The target was a DUF4160 domain-containing protein from Gemmatimonadota.

Target sequence: MPQVMRVDGFTFHMYPKDHPPPHVHVCRSGTWCVVLLGGGGEPASLRENVDMKPIDARRAVWMVAGASELLLVRWRKLHAWPDP

Starting nanobody (VHH), numbered sequentially along the chain: QVQLVESGGGLVQAGGSLRLSCAVSGRTSGILEVGWFRQAPGKEREFVAGILWNGGLTYVADSAKGRFTISRDNAKNSVYLQMDSLKPEDTALYYCAAGVPTGNGVSDFERFYKYWGQGTQVTVSS

The two are predicted to dock like this:
Amino acid sequence: MPQVMRVDGFTFHMYPKDHPPPHVHVCRSGTWCVVLLGGGGEPASLRENVDMKPIDARRAVWMVAGASELLLVRWRKLHAWPDP
Amino acid sequence: QVQLVESGGGLVQAGGSLRLSCAVSGRTSGILEVGWFRQAPGKEREFVAGILWNGGLTYVADSAKGRFTISRDNAKNSVYLQMDSLKPEDTALYYCAAGVPTGNGVSDFERFYKYWGQGTQVTVSS
């Protein structure tokens, strides 16, 4: 459940405790960053680079931008309540 | 459509500095990244430096690390390449380019630069 996507040795994670705006945690070789998913005509953007090499953080942002619709659907599903 | 216009090229002595500018216009809301590339005669075009359009992460190719700086004024649609400690090997036609998302995550970022400027010549004399 926390992992929502994996591409080229990068893993992408969402957690129920995460707060808006919609974002994903990205891990590569034990290092990670946080990428805002974008939406509404805005592309993905880097919110925080914890300890990724700059080239890996760049790759993470590009990968999220390419999958932003899918990741937004998964974000909304994880953080929405079903109607009774 | 996105349009990019480079300026600031010229002739400079080795060890000198130049500042290149890239004016970005058109439908800029979808731009993910702006980068600088260069091509010397008889060589393949190579990446020099890039900046994420939002968030401002920069990176510089190994050949220019420590000498070149890329930046953007957040209020403007212009991207700058500050080139210091120039060497004759830096002589090339310099292009700015804009990358946009393609809908599929990929590892070869340079193939997603869709919009290109005409280039500005930089010549470094010894």
């Amino acid at each position: 459940m926390p992992q929502v996507m994996r591409v080229d040795g990068f893993t992408f994670h969402m957690y129920p405790k995460d707060h808006p705006p919609p974002h994903v945690h990205v891990c590569r070789s034990g290092t990670w960053c946080v990428v805002l998913l974008g939406g509404g005509g805005e592309p993905a953007s880097l919110r925080e680079n914890v300890d990724m090499k700059p080239i890996d953080a760049r790759r993470a942002v590009w990968m999220v931008a390419g999958a932003s619709e899918l990741l937004l659907v998964r974000w909304r599903k994880l953080h929405a309540w079903p109607d009774p | 459509q996105v349009q990019l216009v480079e300026s600031g090229g010229g002739l400079v002595q080795a060890g000198g500095s130049l500042r290149l500018s890239c004016a970005v216009s058109g439908r800029t809301s979808g731009i993910l990244e702006v980068g600088w590339f260069r091509q010397a005669p008889g060589k393949e075009r190579e990446f020099v430096a890039g900046i994420l359009w939002n968030g401002g992460l920069t990176y510089v190719a190994d050949s220019a690390k420590g000498r070149f700086t890329i930046s953007r004024d957040n209020a403007k649609n212009s991207v700058y390449l500050q080139m210091d400690s120039l060497k004759p090997e830096d002589t090339a036609l310099y292009y700015c380019a804009a990358g946009v998302p393609t809908g599929n995550g990929v590892s070869d970022f340079e193939r997603f630069y869709k919009y290109w400027g005409q280039g500005t010549q930089v010549t470094v004399s010894s």

All structures and binding effects described here were predicted by computation, and none was measured.

## Round 1: Gly103Gln and Val106Phe

In the variant carrying Gly103Gln and Val106Phe, both in the binder's CDR3, predicted recognition of the target was better than in the starting design. Gly103 had only grazed target Gly66, whereas glutamine hydrogen-bonded to the backbone of target Ala65 and lay against Glu69 in the same helix. Val106 had made no steady contact, whereas phenylalanine reached target Val7, Met63 and Ala67. The larger side chains probably engaged unused surface, though neither was tested alone. The double mutant became the current lead.

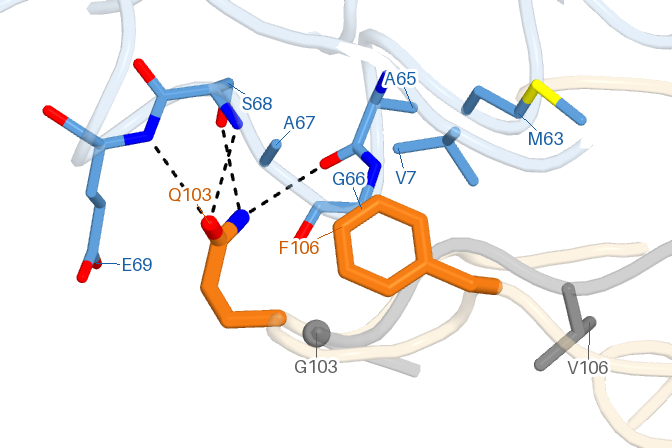
Gly103Gln and Val106Phe, with old side chains in gray, new ones in orange, and target Val7, Met63 and Ala65 through Glu69 in blue. Dashes in these pictures mark polar contacts in a single prediction; the text follows the consensus of the predictions, so the two can differ.

## Round 2: Phe109Leu

For Phe109Leu in CDR3, the predicted verdict on binding was unfavorable. The phenyl ring had rested against Arg58, Arg59 and Trp62 of the target helix, and the leucine variant could not be placed reliably. Leucine is also hydrophobic, so the size or flat face of the ring may have mattered. The current lead was kept.

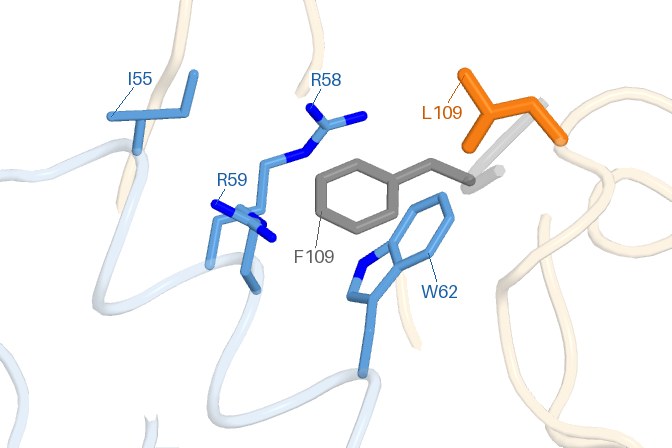
Phe109Leu beside target Ile55, Arg58, Arg59 and Trp62.

## Round 3: Gly99Thr

The computed effect of Gly99Thr in CDR3, judged against the current lead, was about neutral. Threonine turned a marginal contact with target Trp62 into direct packing. Elsewhere, binder Gly105 gained a backbone hydrogen bond with target Gly66, and binder Tyr113 met target Trp62. These added contacts did not explain the unchanged result, and the mutation was not carried forward.

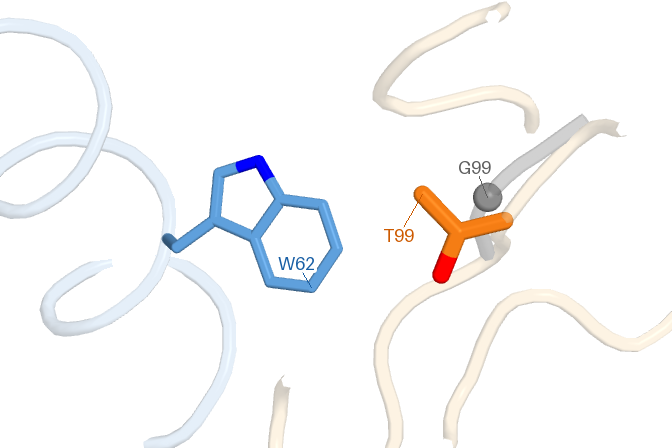
Gly99Thr beside target Trp62.

## Round 4: Phe109Asp

The mutation modeled here was Phe109Asp, and it appeared to impair binding. A carboxylate might seem a natural partner for target Arg58 and Arg59, but it replaced a ring that lay against both of them and Trp62, and no dependable pose emerged. Together with the leucine result, this suggested that the site favored broad aromatic packing over complementary charge. Phe109 stayed.

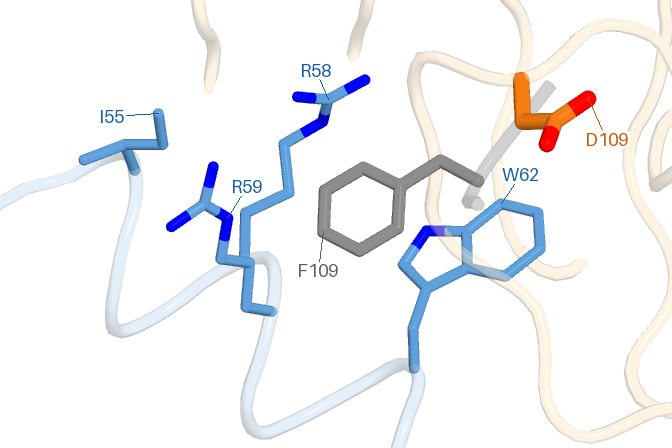
Phe109Asp with target Ile55, Arg58, Arg59 and Trp62.

## Round 5: Leu32Phe and Gly99Tyr

The variant combining Leu32Phe and Gly99Tyr was expected to bind much more weakly than the current lead. Leu32 in CDR1 had fitted against target Val61, Trp62 and Ala65, while binder Gly99 skimmed the same tryptophan. The new rings may have crowded this part of the helix, but their placement was uncertain and their effects could not be separated. Neither was retained.

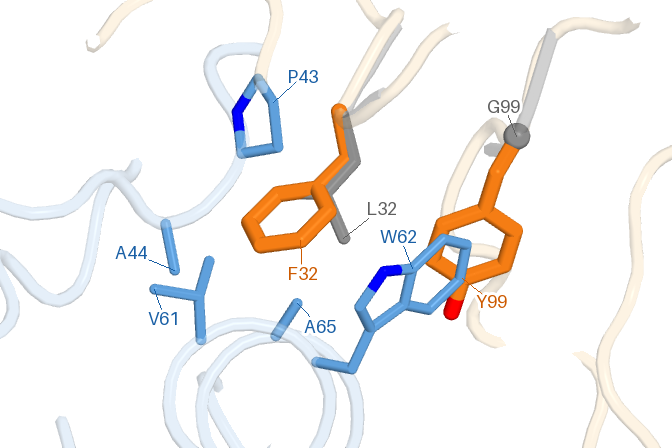
Leu32Phe and Gly99Tyr, laid onto the earlier design's pose, with target Pro43, Ala44, Val61, Trp62 and Ala65.

## Round 6: Asn104Gly

The complex formed with the binder bearing Asn104Gly in CDR3 was predicted to be tighter than with the current lead. The hydrogen bond from this position to target Gly66 joined backbone to backbone and survived removal of the side chain. Binder Ser107 gained a hydrogen bond to target Asp8, and binder Tyr113 came against target Trp62. Glycine permits backbone angles that strain other residues, which may have let the loop settle more comfortably. This variant became the current lead.

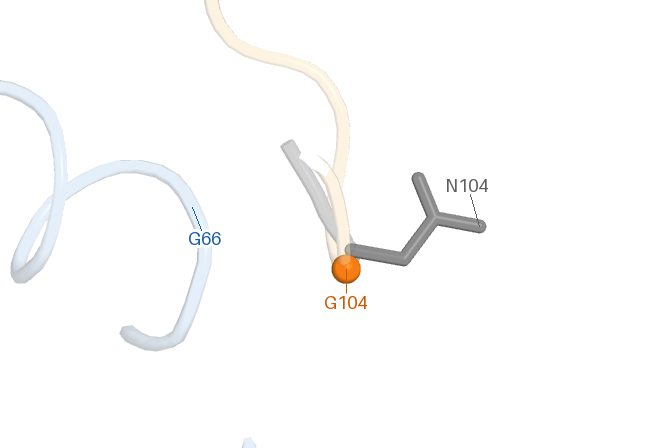
Asn104Gly beside target Gly66.

## Round 7: Tyr113Phe

In the Tyr113Phe variant, predicted recognition of the target was far better. Either ring at this CDR3 position contacted target Trp62, so the chemical difference was only a hydroxyl. Binder Leu32 gained contact with target Pro43, while the bond from binder Ser107 to target Asp8 disappeared. The hydroxyl may have been costly to bury or may have hindered close seating, although the contacts alone did not explain so large a gain. The mutation joined the current lead.

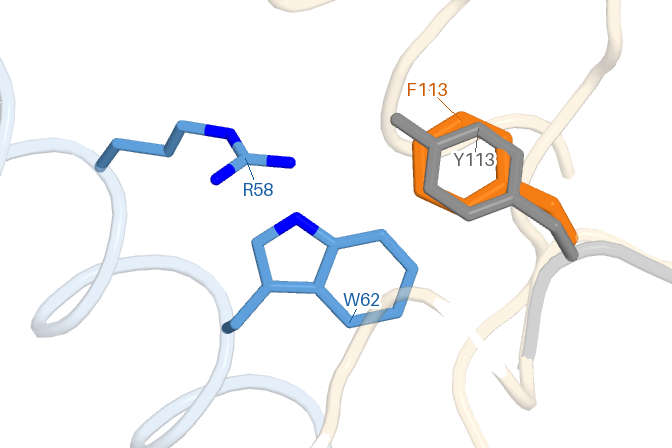
Tyr113Phe with target Arg58 and Trp62.

## Round 8: Leu52Pro

For Leu52Pro in CDR2, the computed verdict was strongly unfavorable. Leucine had made a nonpolar contact with target Val61, and the proline variant had no well-defined binding position. Proline has less reach, restricts the backbone and lacks an amide hydrogen, so it may have both removed the contact and distorted CDR2. Leu52 was kept.

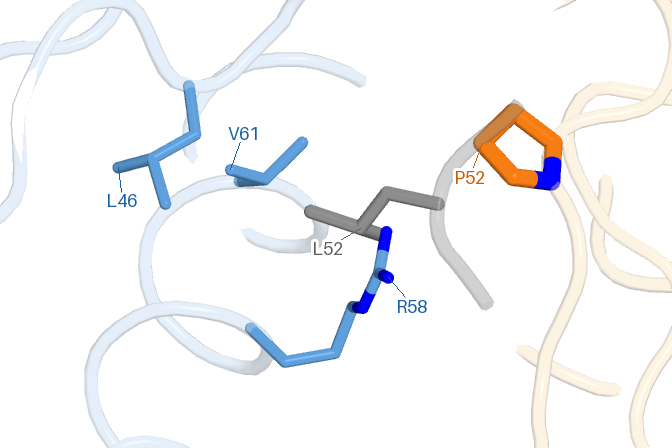
Leu52Pro with target Leu46, Arg58 and Val61.

## Round 9: Leu32Gly

The predicted effect of Leu32Gly, relative to the current lead, was a large reduction in binding. Leucine had bridged Pro43 in a target loop and Val61, Trp62 and Ala65 in the target helix. Without it, the complex could not be modeled with confidence. Glycine probably left a gap in this hydrophobic patch, and the mutation was dropped.

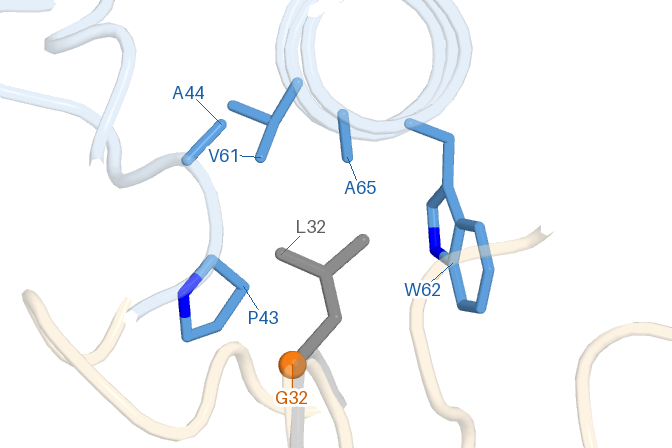
Leu32Gly, laid onto the earlier design's pose, with target Pro43, Ala44, Val61, Trp62 and Ala65.

## Round 10: Leu57Asp

When Leu57Asp in CDR2 was modeled, it appeared to impair binding severely. Leucine had covered Leu46 on a target strand and Ala57 and Arg58 on the target helix, while the aspartate variant gave no trustworthy arrangement. The nearby arginine presumably could not repay the cost of stripping water from a charge beside nonpolar residues. The current lead stood.

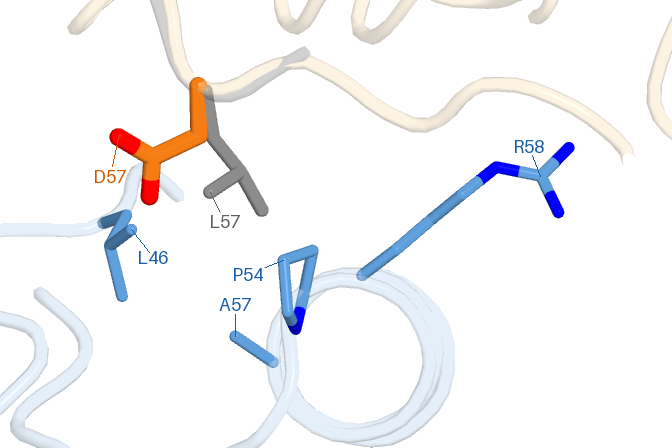
Leu57Asp, superimposed on the earlier design's pose, with target Leu46, Pro54, Ala57 and Arg58.

## Round 11: Phe106Asn

The Phe106Asn variant was expected to show far weaker binding than the current lead. By this stage the ring lay over target Val7, Gly66 and Ala67, and with asparagine the binder's position became uncertain. Small residues such as glycine and alanine leave a shallow surface that a ring can cover, and a short polar amide was probably a poor substitute. Phe106 remained.

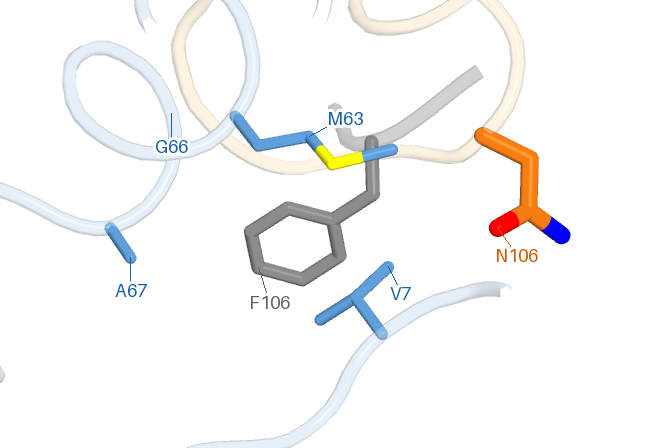
Phe106Asn, laid onto the earlier design's pose, with target Val7, Met63, Gly66 and Ala67.

## Round 12: Gly99Thr and Val100Phe

The complex with the binder bearing Gly99Thr and Val100Phe in CDR3 was predicted to be much looser than with the current lead. Threonine again met target Trp62, but Phe100 found no steady partner where valine had brushed that residue. Binder Leu32 lost target Pro43 and Val61, and binder Phe106 lost target Gly66. Since Gly99Thr had been neutral in an earlier lead, the new ring or the combination may have unsettled neighboring packing. Both mutations were discarded.

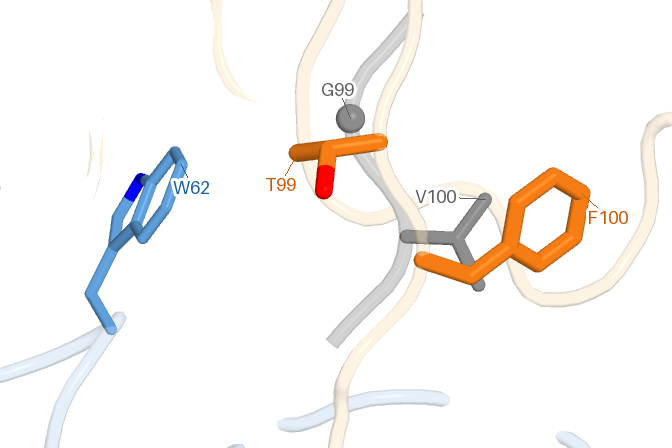
Gly99Thr and Val100Phe with target Trp62.

## Round 13: Leu57Ala and Phe109Met

In the variant with Leu57Ala and Phe109Met, predicted recognition was far poorer. Leu57 had contacted target Leu46, Ala57 and Arg58, and binder Phe109 had lain against target Arg59, Trp62 and Met63. No reliable structure emerged for the mutant complex. Both replacements were nonpolar, suggesting that size and shape mattered at one or both sites. Neither was adopted.

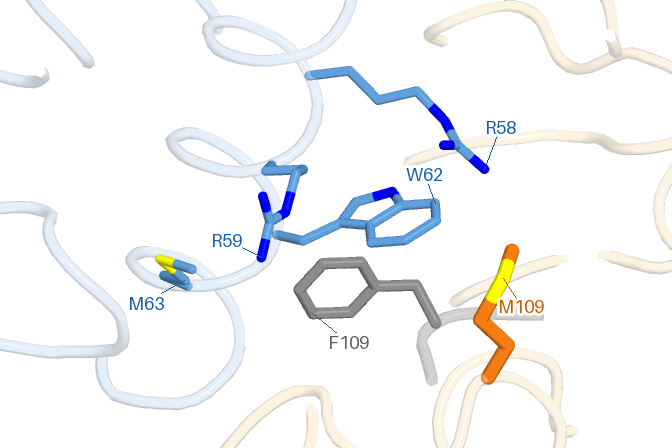
Phe109Met with target Arg58, Arg59, Trp62 and Met63.

## Round 14: Gln103Arg and Phe106Thr

For Gln103Arg together with Phe106Thr, the predicted verdict was strongly unfavorable. Glutamine had hydrogen-bonded to the target backbone at Ala65, Ser68 and Glu69 and to the Ser68 side chain, while phenylalanine covered target Val7, Gly66 and Ala67. The variant could not be positioned with any certainty. Any attraction between arginine and target Glu69 apparently failed to replace those interactions, though the loss could not be assigned to either mutation. The current lead was unchanged.

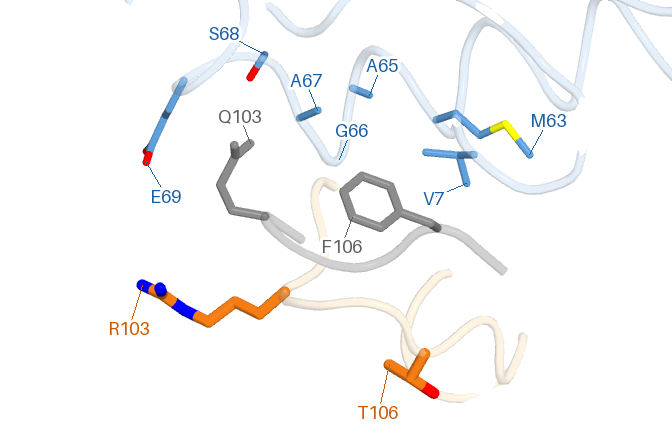
Gln103Arg and Phe106Thr, laid onto the earlier design's pose, with target Val7, Met63 and Ala65 through Glu69.

## Round 15: Phe113Asp

The computed effect of Phe113Asp, judged against the current lead, was a large reduction in binding. Phenylalanine had leaned on target Trp62, whereas aspartate made no lasting contact and the binder shifted. Binder Leu32, Tyr59 and Phe106 lost target Pro43, Pro54 and Val7, respectively. Such scattered losses suggested that the ring helped to seat the whole binder. Phe113 was kept.

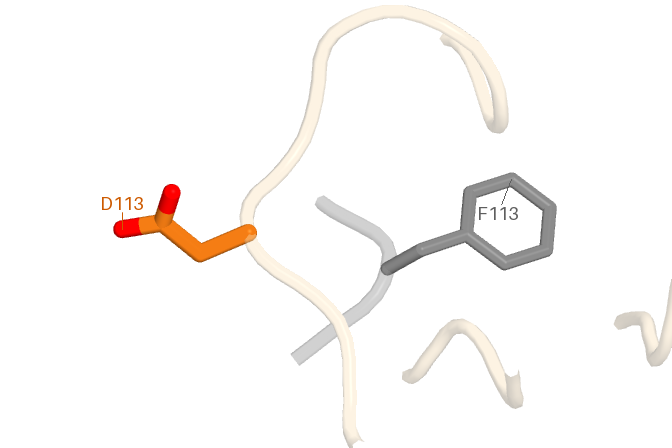
Phe113Asp, with the old binder laid onto the new pose and no target residue near enough to be drawn.

## Round 16: Glu33Ile and Leu52Tyr

The mutations modeled here were Glu33Ile and Leu52Tyr, and they appeared to impair binding greatly. Glu33 in CDR1 had formed a salt bridge with target Arg58 and a hydrogen bond to target Trp62, and binder Leu52 had touched target Val61. Isoleucine can make neither polar interaction, and tyrosine may have been too bulky. With the pose unresolved and the mutations paired, either could have been responsible, and both were set aside.

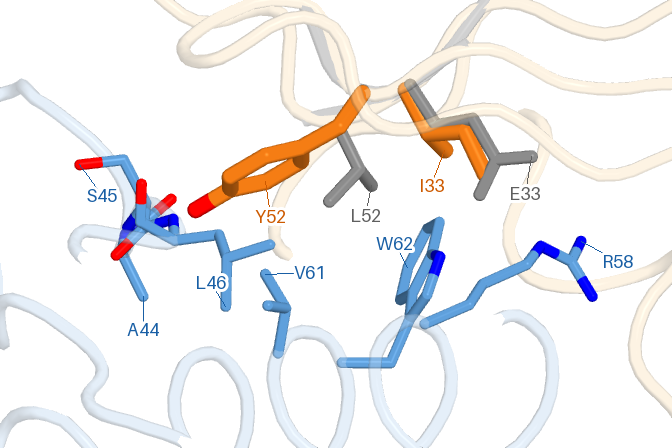
Glu33Ile and Leu52Tyr, superimposed on the earlier design's pose, with target Ala44 through Leu46, Arg58, Val61 and Trp62.

## Round 17: Gln103Glu

The Gln103Glu variant was expected to bind far more weakly than the current lead, and it yielded no convincing pose. Glutamine had hydrogen-bonded to target Ala65, Ser68 and Glu69. Glutamate has nearly the same shape, but its charged side chain cannot donate hydrogen bonds to backbone carbonyls and would lie near the acidic Glu69. Loss of the donor, repulsion or both probably explained the result. Gln103 stayed.

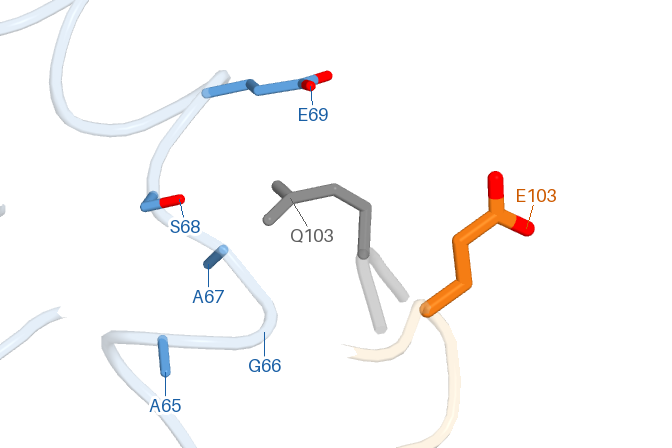
Gln103Glu, laid onto the earlier design's pose, with target Ala65 through Glu69.

## Round 18: Tyr59Phe and Gly105Ser

The complex with the binder bearing Tyr59Phe in CDR2 and Gly105Ser in CDR3 was predicted to be much looser than with the current lead. Tyrosine had contacted target Pro54, Ile55 and Arg58, of which phenylalanine kept only Arg58. Glycine had grazed target Trp62 and Gly66, and serine grazed only Gly66. Packing was also lost between binder Glu33 and target Arg58, and between binder Phe113 and target Trp62. The missing tyrosine hydroxyl, a less pliable CDR3 or both may have altered the fit. Neither mutation was kept.

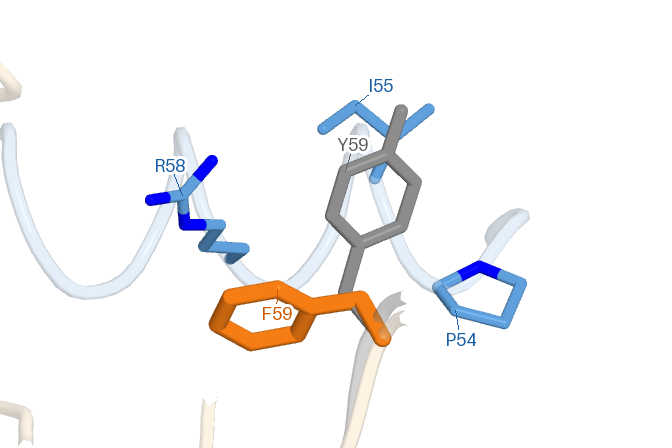
Tyr59Phe with target Pro54, Ile55 and Arg58.

## The final design

The best design was the lead from round 7, carrying Gly103Gln, Asn104Gly, Val106Phe and Tyr113Phe. It was predicted to bind far better than the starting nanobody, and its interface was modeled with confidence.

Final sequence: QVQLVESGGGLVQAGGSLRLSCAVSGRTSGILEVGWFRQAPGKEREFVAGILWNGGLTYVADSAKGRFTISRDNAKNSVYLQMDSLKPEDTALYYCAAGVPTQGGFSDFERFFKYWGQGTQVTVSS

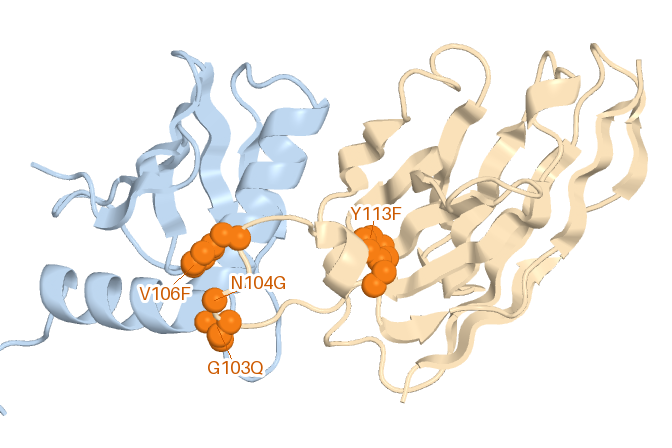
The whole final complex, with the target in pale blue, the binder in pale orange and the side chains that differ from the start as orange spheres.

## What the target wanted from a binder

The predictions favored a close-fitting hydrophobic surface around target Trp62, supplied by binder Leu32, Phe109, Phe112 and Phe113. Phenylalanine did better than leucine or aspartate at position 109, and better than tyrosine or aspartate at 113. Target Arg58 was paired with binder Glu33 and flanked by binder Phe47, Leu57 and Tyr59, while binder Leu52 and Pro101 covered target Val61 and Ala65. The case for Glu33 and Tyr59 rested on contacts and paired mutations, and that for Phe47, Pro101 and Phe112 on contacts alone.

Farther along the target helix, the predictions favored a neutral hydrogen-bond donor, glutamine, at binder position 103, glycine at 104, and an aromatic ring at 106 over target Val7, Gly66 and Ala67. They disfavored acidic residues at binder positions 57, 103, 109 and 113, even where a target arginine lay close, as well as proline at 52 and small replacements at 32 or 106. Added aromatic bulk at 32, 52, 99 or 100, tried only in double mutants, also accompanied much weaker predicted binding.